# Mutating a minibinder against a Pseudomonas phage head protein

The target is a phage head protein from an unclassified Pseudomonas, or possibly one domain of it.

Target sequence: MQSPPCRRWLASHDPFWPRIDLTTLRHALDLCPSVSDVRLELATRVAVDHVAQDLAHWRKVLREQGYRYLEDLPVATDKQPGLACTYLRAVQVQTRQLLQRGFDSAAEVSHE

Starting binder sequence: SKEIEKAFKELKDLKKEIEKEVLAKKPKERKKTYKELQPLLSDFFIIQTIKVIKKAKSLKKVKKFKKKTEKLFQ

The predicted pose of the binder on its target:
């Protein structure tokens, strides 16, 4: 039994990256109720690590320019979403892909 | 840049494939089909944006890519 609830927010290993609101993410992904909070959190952790690694050079560049947090960048315009929005959308996309591949469903993978 | 042109071409090609699939449906089914396929285009746009950002030396290049793609998506 999973007595303790999973966290609503998933913090990255580096505070530069925005925290992920897992409740909002579940709704944005329109997940089946059978996808547990633990499975969502694990898939999201993998996605966060992947996207943060892909953008690691931008963390360095932006910190050298004085930005402590990604969210400190100017608010995106209607025509150009900022990097924080792009990061969050990328985590969303990666999490969806991991869950679609049955990342946490060992029984479904047995028929390779 | 080469990264921007490649990403733009792949987005344009996917958009054309989605439009072809929608037009292959009966007219009364087209709106539903488009709503089903539009998230794939949105996700692919983000994937291509990350590829451009990963290679970009400045946010100016990212802005150029997003401006170039605006007419494809809205």
């Amino acid at each position: 039994m999973q007595s303790p609830p999973c966290r609503r927010w998933l913090a990255s290993h580096d505070p530069f990256w925005p925290r992920i609101d897992l409740t909002t993410l579940r709704h944005a992904l329109d997940l089946c109720p059978s996808v547990s909070d633990v499975r969502l959190e694990l898939a999201t952790r993998v996605a966060v690590d992947h996207v943060a690694q892909d953008l690691a050079h931008w963390r360095k560049v932006l910190r050298e320019q004085g930005y402590r947090y990604l969210e400190d960048l100017p608010v995106a315009t209607d025509k150009q979403p900022g990097l924080a929005c792009t990061y969050l959308r990328a985590v969303q996309v990666q999490t969806r892909q991991l869950l679609q591949r049955g990342f946490d469903s060992a029984a479904e993978v047995s028929h390779e | 840049s080469k990264e921007i042109e490649k990403a733009f071409k792949e987005l344009k090609d996917l958009k054309k494939e989605i439009e072809k699939e929608v037009l292959a449906k009966k007219p009364k089914e087209r709106k539903k089909t488009y709503k089903e396929l539009q998230p794939l285009l949105s996700d692919f746009f983000i994937i291509q944006t990350i590829k451009v950002i990963k290679k970009a030396k400045s946010l100016k290049k990212v802005k150029k890519f997003k401006k170039k793609t605006e007419k494809l998506f809205q």

Nothing here was measured: every structure and every effect on binding is a computed prediction.

## The patch around target Trp58

The first mutation is Ile53Glu. Binder Ile53, on helix 2, nestles against target Leu55, Trp58 and Leu83 and has a backbone hydrogen bond with Trp58. Predicted binding is far weaker, so the starting design remains the parent. The mutant cannot be placed reliably on the target, probably because a carboxylate would have to shed its water to sit among those nonpolar side chains.

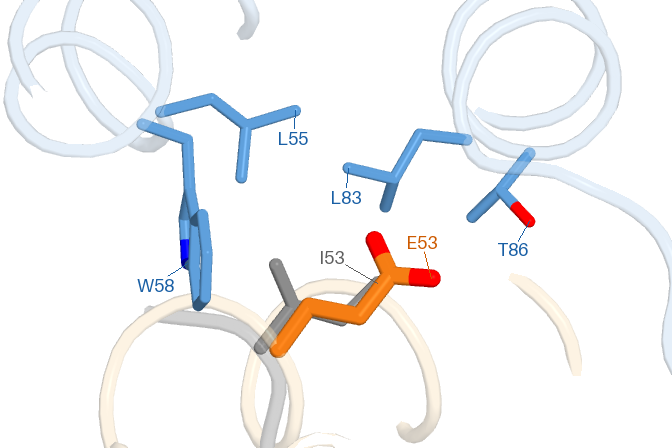
Ile53Glu laid onto the parent's pose, with the old side chain gray, the new one orange, and target Leu55, Trp58, Leu83 and Thr86 blue. The close-ups each come from a single predicted structure, whose polar contacts are dashed; only those that persist from model to model count as bonds in the text.

Ser58Glu changes the binder loop between helices 2 and 3, where the serine only grazes target Trp58. Predicted affinity decreases sharply, and the serine stays. No trustworthy complex emerges, which so slight a contact does not explain. The loop may need serine for its shape, or a charge may be unwelcome so near the tryptophan.

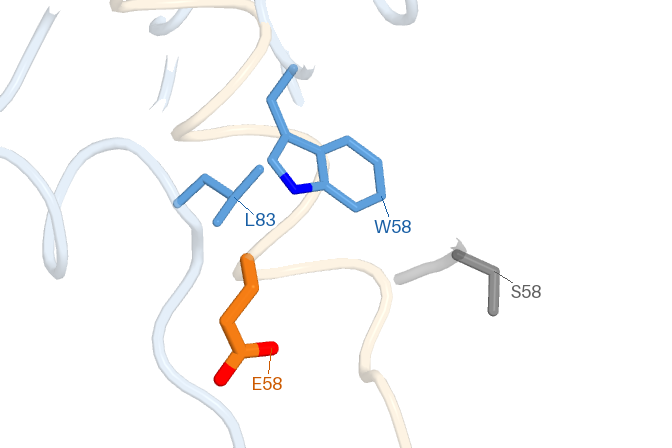
Ser58Glu overlaid on the parent's pose, beside target Trp58 and Leu83.

## The target's Pro81 loop and neighboring helices

On binder helix 3, Lys66Phe replaces a lysine that lies against target Gln80 and hydrogen bonds to Thr86 and the backbone of Pro81. This mutant is predicted to bind more tightly and becomes the parent. Phe66 gives up those hydrogen bonds and rests on Pro81. Aromatic rings pair well with proline, and that probably outweighs polar contacts for which water competes.

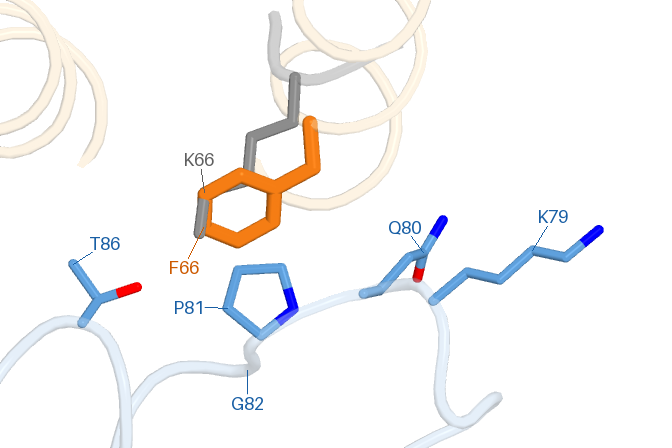
Lys66Phe with target Lys79, Gln80, Pro81, Gly82 and Thr86.

Ile50Arg/Leu59Pro alters both contacting helices of the binder. Ile50 touches target Leu55 and Ala90, while Leu59, at the start of helix 3, touches Trp58 and Leu73. The pair is predicted to impair binding severely and is dropped. With no dependable bound structure, either mutation could be responsible: arginine brings bulk and charge to a nonpolar contact, and proline shortens the side chain while constraining the backbone.

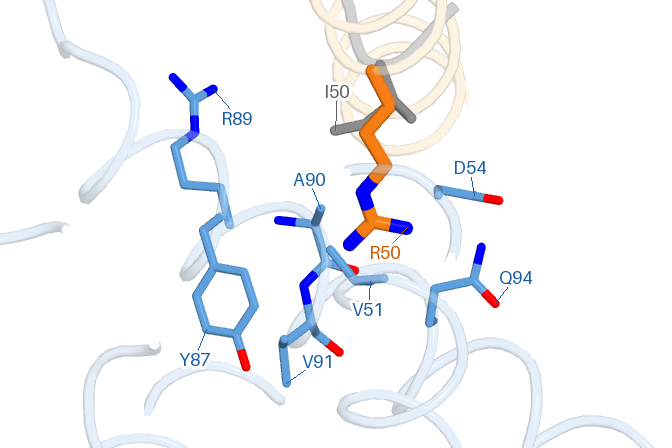
Ile50Arg laid onto the parent's pose, among target residues including Asp54, Tyr87, Ala90 and Gln94.

In Phe45Tyr/Phe66Met, the first binder phenylalanine has no consistent target contact, and the second is the one on Pro81. Predicted binding is weaker, and the parent keeps both. Tyr45 just brushes target Arg89, and Met66 still meets Pro81. A flexible methionine may cover proline less well than a flat ring does, though the tyrosine could share the blame.

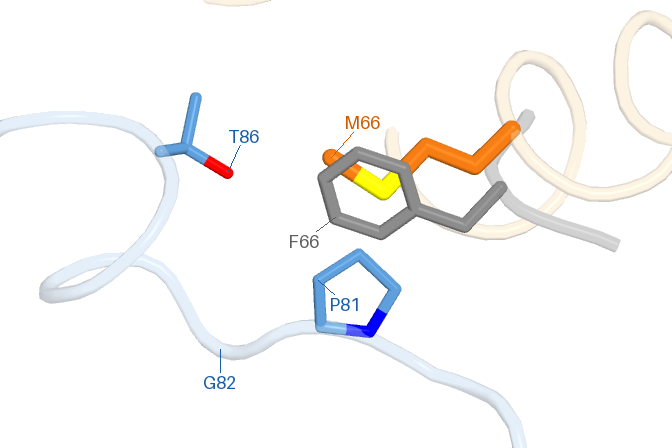
Phe66Met beside target Pro81, Gly82 and Thr86.

Leu59Glu changes only the binder leucine that leans on target Trp58 and Leu73. The mutant is predicted to bind far more weakly and is set aside. Its position on the target becomes uncertain. The likely reading is that this part of the Trp58 patch needs nonpolar cover, which glutamate cannot supply.

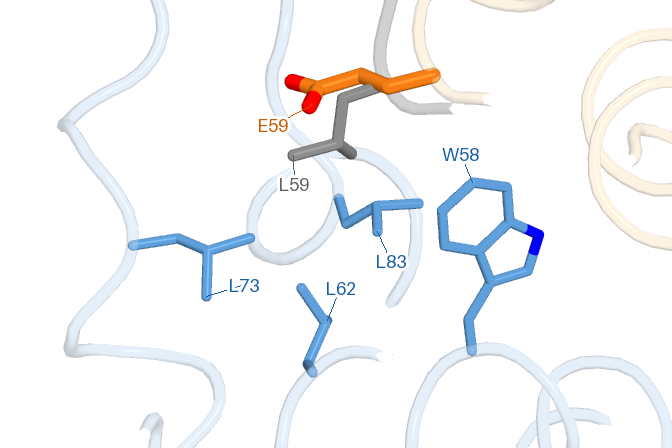
Leu59Glu with target Trp58, Leu62, Leu73 and Leu83.

## The edge at target Arg96

Pro39Gln/Leu40Tyr replaces two residues of binder helix 2, neither in lasting contact with the target. Predicted affinity increases, and both mutations join Phe66 in the parent. Gln39 now lies against target Arg96, while Tyr40 finds no regular partner on the target. The added contact may help, as may removing a proline from a helix, but the contributions of the two mutations cannot be separated.

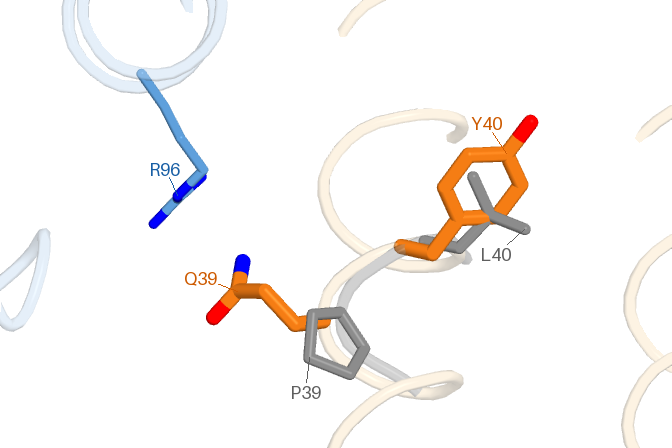
Pro39Gln/Leu40Tyr shown with target Arg96.

Next comes Asp43Tyr/Leu59Phe. Binder Asp43 forms a salt bridge with target Arg96 and touches Val93, and in this parent Leu59 reaches target Leu83 as well as Trp58 and Leu73. Predicted binding is much weaker, so neither mutation is kept. The model settles on no convincing complex. Tyrosine cannot make the salt bridge, and phenylalanine, although hydrophobic, may be the wrong shape for the leucine's place; either could account for the loss.

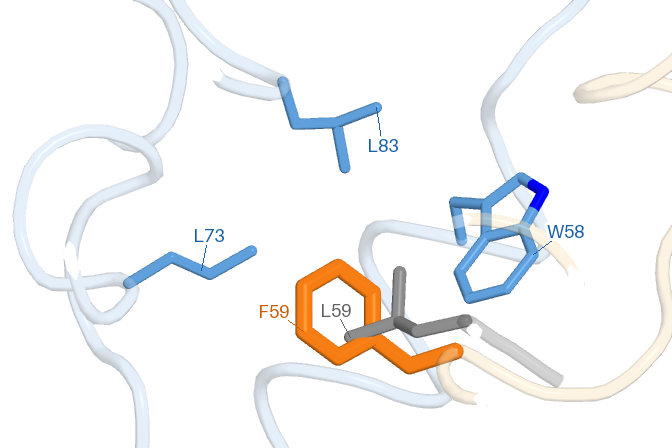
Leu59Phe with target Trp58, Leu73 and Leu83.

## The surface of target Trp58 and Leu83

Ser58Tyr/Leu59Arg changes adjacent binder residues, the serine that skims target Trp58 and the leucine set against Trp58, Leu73 and Leu83. A large decrease in predicted affinity leaves the parent unchanged. The binding mode is unresolved. Arginine's charge probably suits this greasy surface as poorly as glutamate's, and a bulky tyrosine may also disturb the loop.

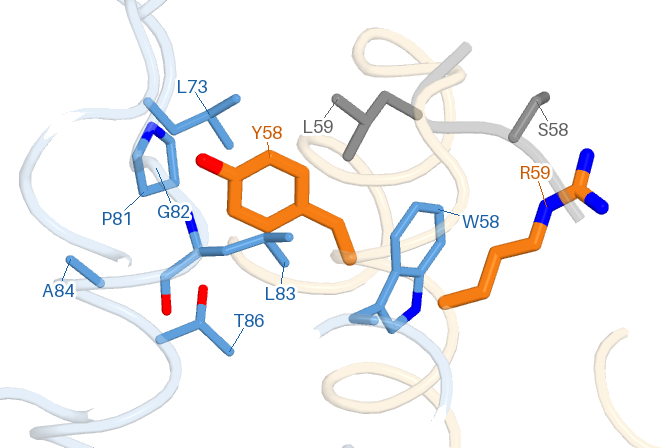
Ser58Tyr/Leu59Arg overlaid on the parent's pose, near target residues including Trp58, Leu73, Pro81 and Leu83.

Ile53Gly removes the binder side chain that now contacts target Leu55, Trp58, Leu83 and Thr86. This is predicted to impair binding greatly, and Ile53 is retained. Again the binder has no reliable placement. Since glycine adds no charge, the result suggests that the space itself needs filling, although glycine may also loosen the helix.

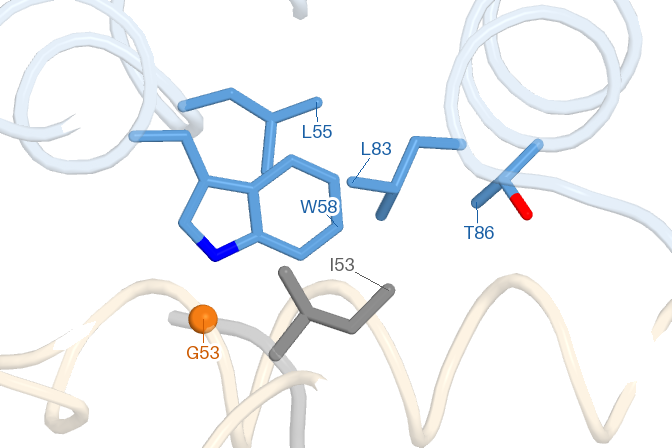
Ile53Gly with target Leu55, Trp58, Leu83 and Thr86.

Lys57Ile/Leu59Ala combines a change at a binder loop lysine, which only glances off target Trp58, with another at the leucine spanning Trp58, Leu73 and Leu83. The mutant is predicted to bind much more weakly and is discarded. Both Ile57 and Ala59 make only marginal contact with Trp58. Alanine seems too short to cover the patch, and the hydrophobic residue added to the loop does not take over the job.

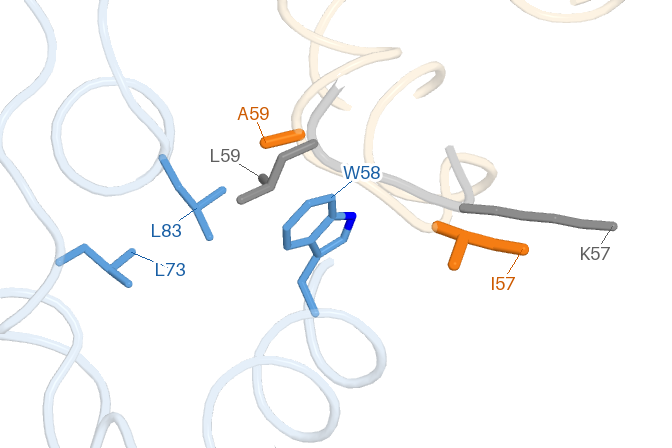
Lys57Ile/Leu59Ala with target Trp58, Leu73 and Leu83.

## The target helix bearing Ala90

Ile46Glu falls on binder helix 2, where the isoleucine fits against target Arg89, Ala90 and Val93. Predicted affinity decreases steeply, and the parent stands. Glu46 still reaches Arg89 and Val93 but loses Ala90, while binder Asp43 gains packing contact with target Arg96. A nearby arginine might seem to invite an acid, but this site apparently presents a nonpolar surface made of alanine, valine and the arginine's aliphatic stem.

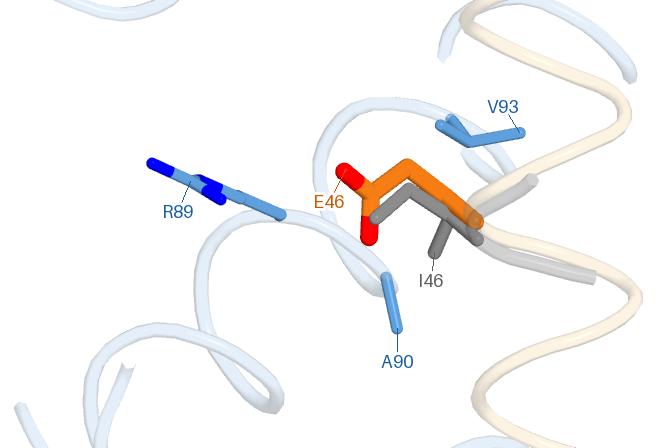
Ile46Glu against target Arg89, Ala90 and Val93.

## From target Pro81 to His57

Phe66Leu exchanges the binder ring on target Pro81 for a branched aliphatic side chain. Predicted binding is weaker, so Phe66 stays. Leu66 keeps the proline contact, and a backbone hydrogen bond with target His57 shifts from binder Ala56 to Lys54. Together with the methionine mutant, this single change suggests that a ring offers something at position 66 beyond being hydrophobic.

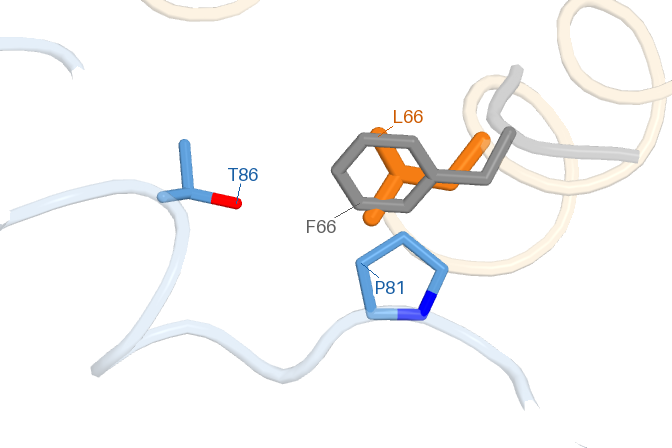
Phe66Leu beside target Pro81 and Thr86.

Ile53Tyr puts an aromatic residue where the binder isoleucine meets target Leu55, Trp58, Leu83 and Thr86. Predicted affinity is essentially unchanged, and the parent keeps isoleucine. Tyr53 holds the same partners and adds a backbone hydrogen bond with target His57, but binder Leu59 loses touch with Leu73 and Leu83. Gains and losses may cancel. Unlike glutamate or glycine, tyrosine appears to provide the nonpolar bulk this site needs.

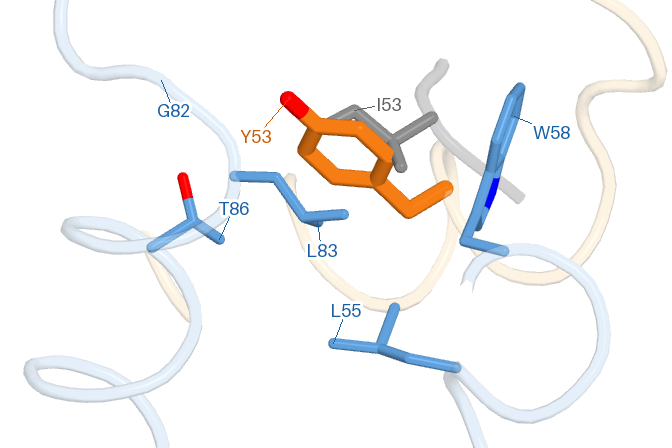
Ile53Tyr among target Leu55, Trp58, Gly82, Leu83 and Thr86.

## Around target Ala76, Thr86 and Val93

Leu11Ile/Lys63Glu pairs a position on binder helix 1, which has no persistent target contact, with a helix 3 lysine that rests on target Ala76. The pair is predicted to improve binding and is carried forward. Ile11 still does not engage the target, and Glu63 only brushes Ala76 and Gln80. Elsewhere, binder Lys54 gains a backbone hydrogen bond with target His57, and binder Ile50 loses contact with target Asp54. These small shifts do not clearly explain the gain, which might come from the packing or charge balance of this lysine-rich binder.

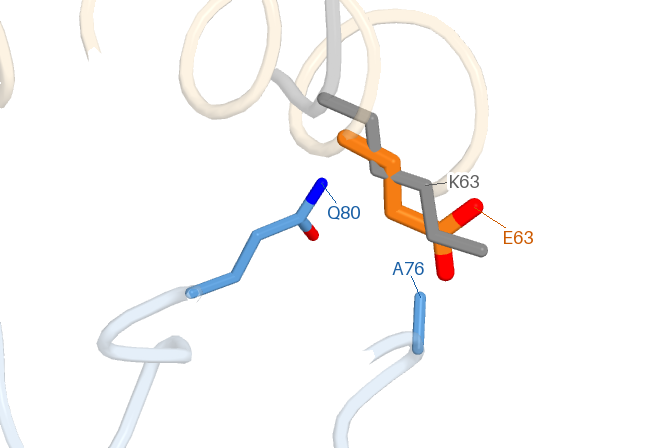
Lys63Glu near target Ala76 and Gln80.

Ser42Gly/Thr49Ser trims two residues of binder helix 2 that lightly touch target Arg89 and Thr86, respectively. The mutant is predicted to bind about as tightly as the parent and is not adopted. Gly42 has no regular contact, Ser49 still grazes Thr86, and binder Gln39 picks up a hydrogen bond to target Arg96. Neither original side chain seems to bear much of the load.

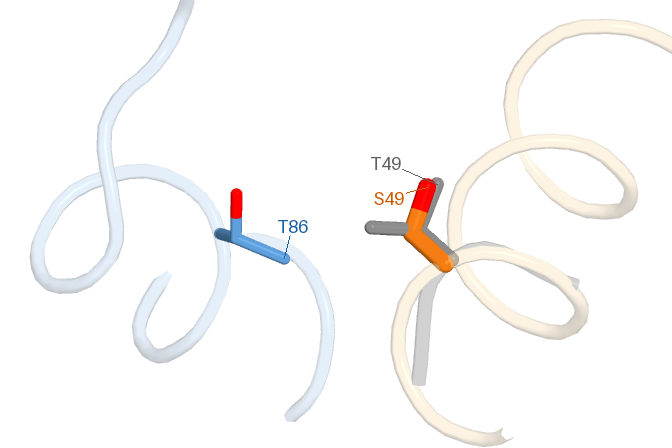
Thr49Ser beside target Thr86.

Ile47Lys/Leu59Lys places lysines where binder Ile47 contacts target Val93 and Leu59 contacts Trp58 and Leu73. Predicted binding is far weaker, and the mutations are rejected. There is no credible bound arrangement to inspect. Each change puts a charge on a hydrophobic contact, which is the probable cause, though their shares are unknown.

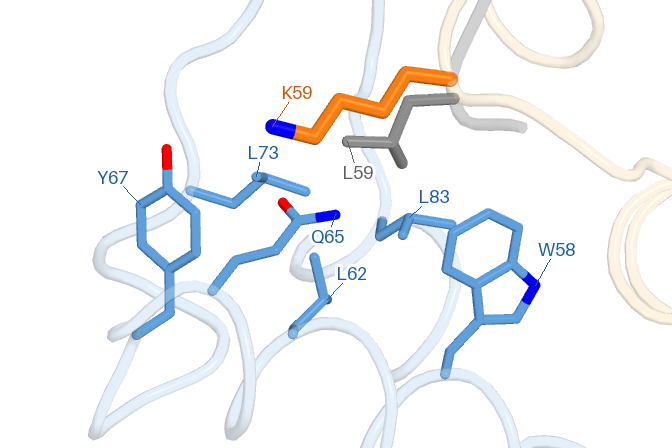
Leu59Lys laid onto the parent's pose, with target residues including Trp58, Leu62, Leu73 and Leu83.

## The whole interface

The best design carries Leu11Ile/Pro39Gln/Leu40Tyr/Lys63Glu/Lys66Phe. Its predicted binding is far stronger than that of the starting design, and its interface is modelled with confidence.

Final binder sequence: SKEIEKAFKEIKDLKKEIEKEVLAKKPKERKKTYKELQQYLSDFFIIQTIKVIKKAKSLKKVEKFFKKTEKLFQ

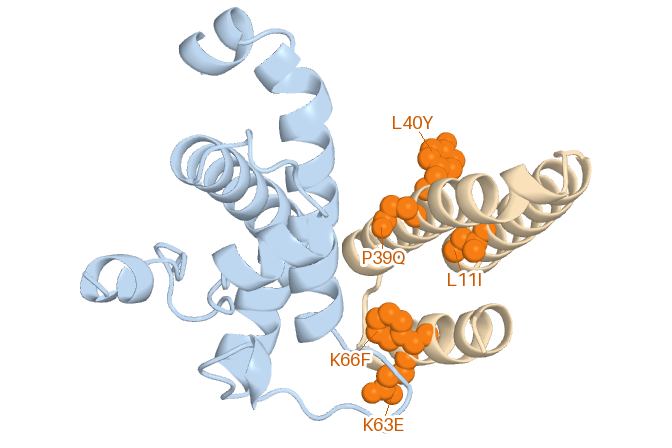
The final complex, with the target pale blue, the binder pale orange, and side chains that differ from the start as orange spheres.

The predictions favor a binder that lays a hydrophobic stripe across the target, from Val93 and Ala90 to Leu55, Trp58 and Leu73. Binder Ile46, Ile53 and Leu59 have the clearest support, since glutamate at any one of them greatly weakens predicted binding. Position 53 needs nonpolar bulk, from either isoleucine or tyrosine. Position 59 is best left as leucine, although every replacement except glutamate comes with a second mutation. Ile47 and Ile50 complete the stripe, on the evidence of their contacts and of double mutants only.

Around that core, the predictions favor phenylalanine at binder position 66 against target Pro81, and serine over glutamate at loop position 58. The best design also keeps salt bridges from binder Asp43 to target Arg96 and from binder Lys54 to target Asp54, and benefits from Gln39 with Tyr40 and Ile11 with Glu63, each supported only as a pair. Binder positions 42 and 49 tolerate smaller residues. The changes to avoid are putting charge into the hydrophobic stripe, even beside a target arginine, and cutting back the side chains that cover target Trp58.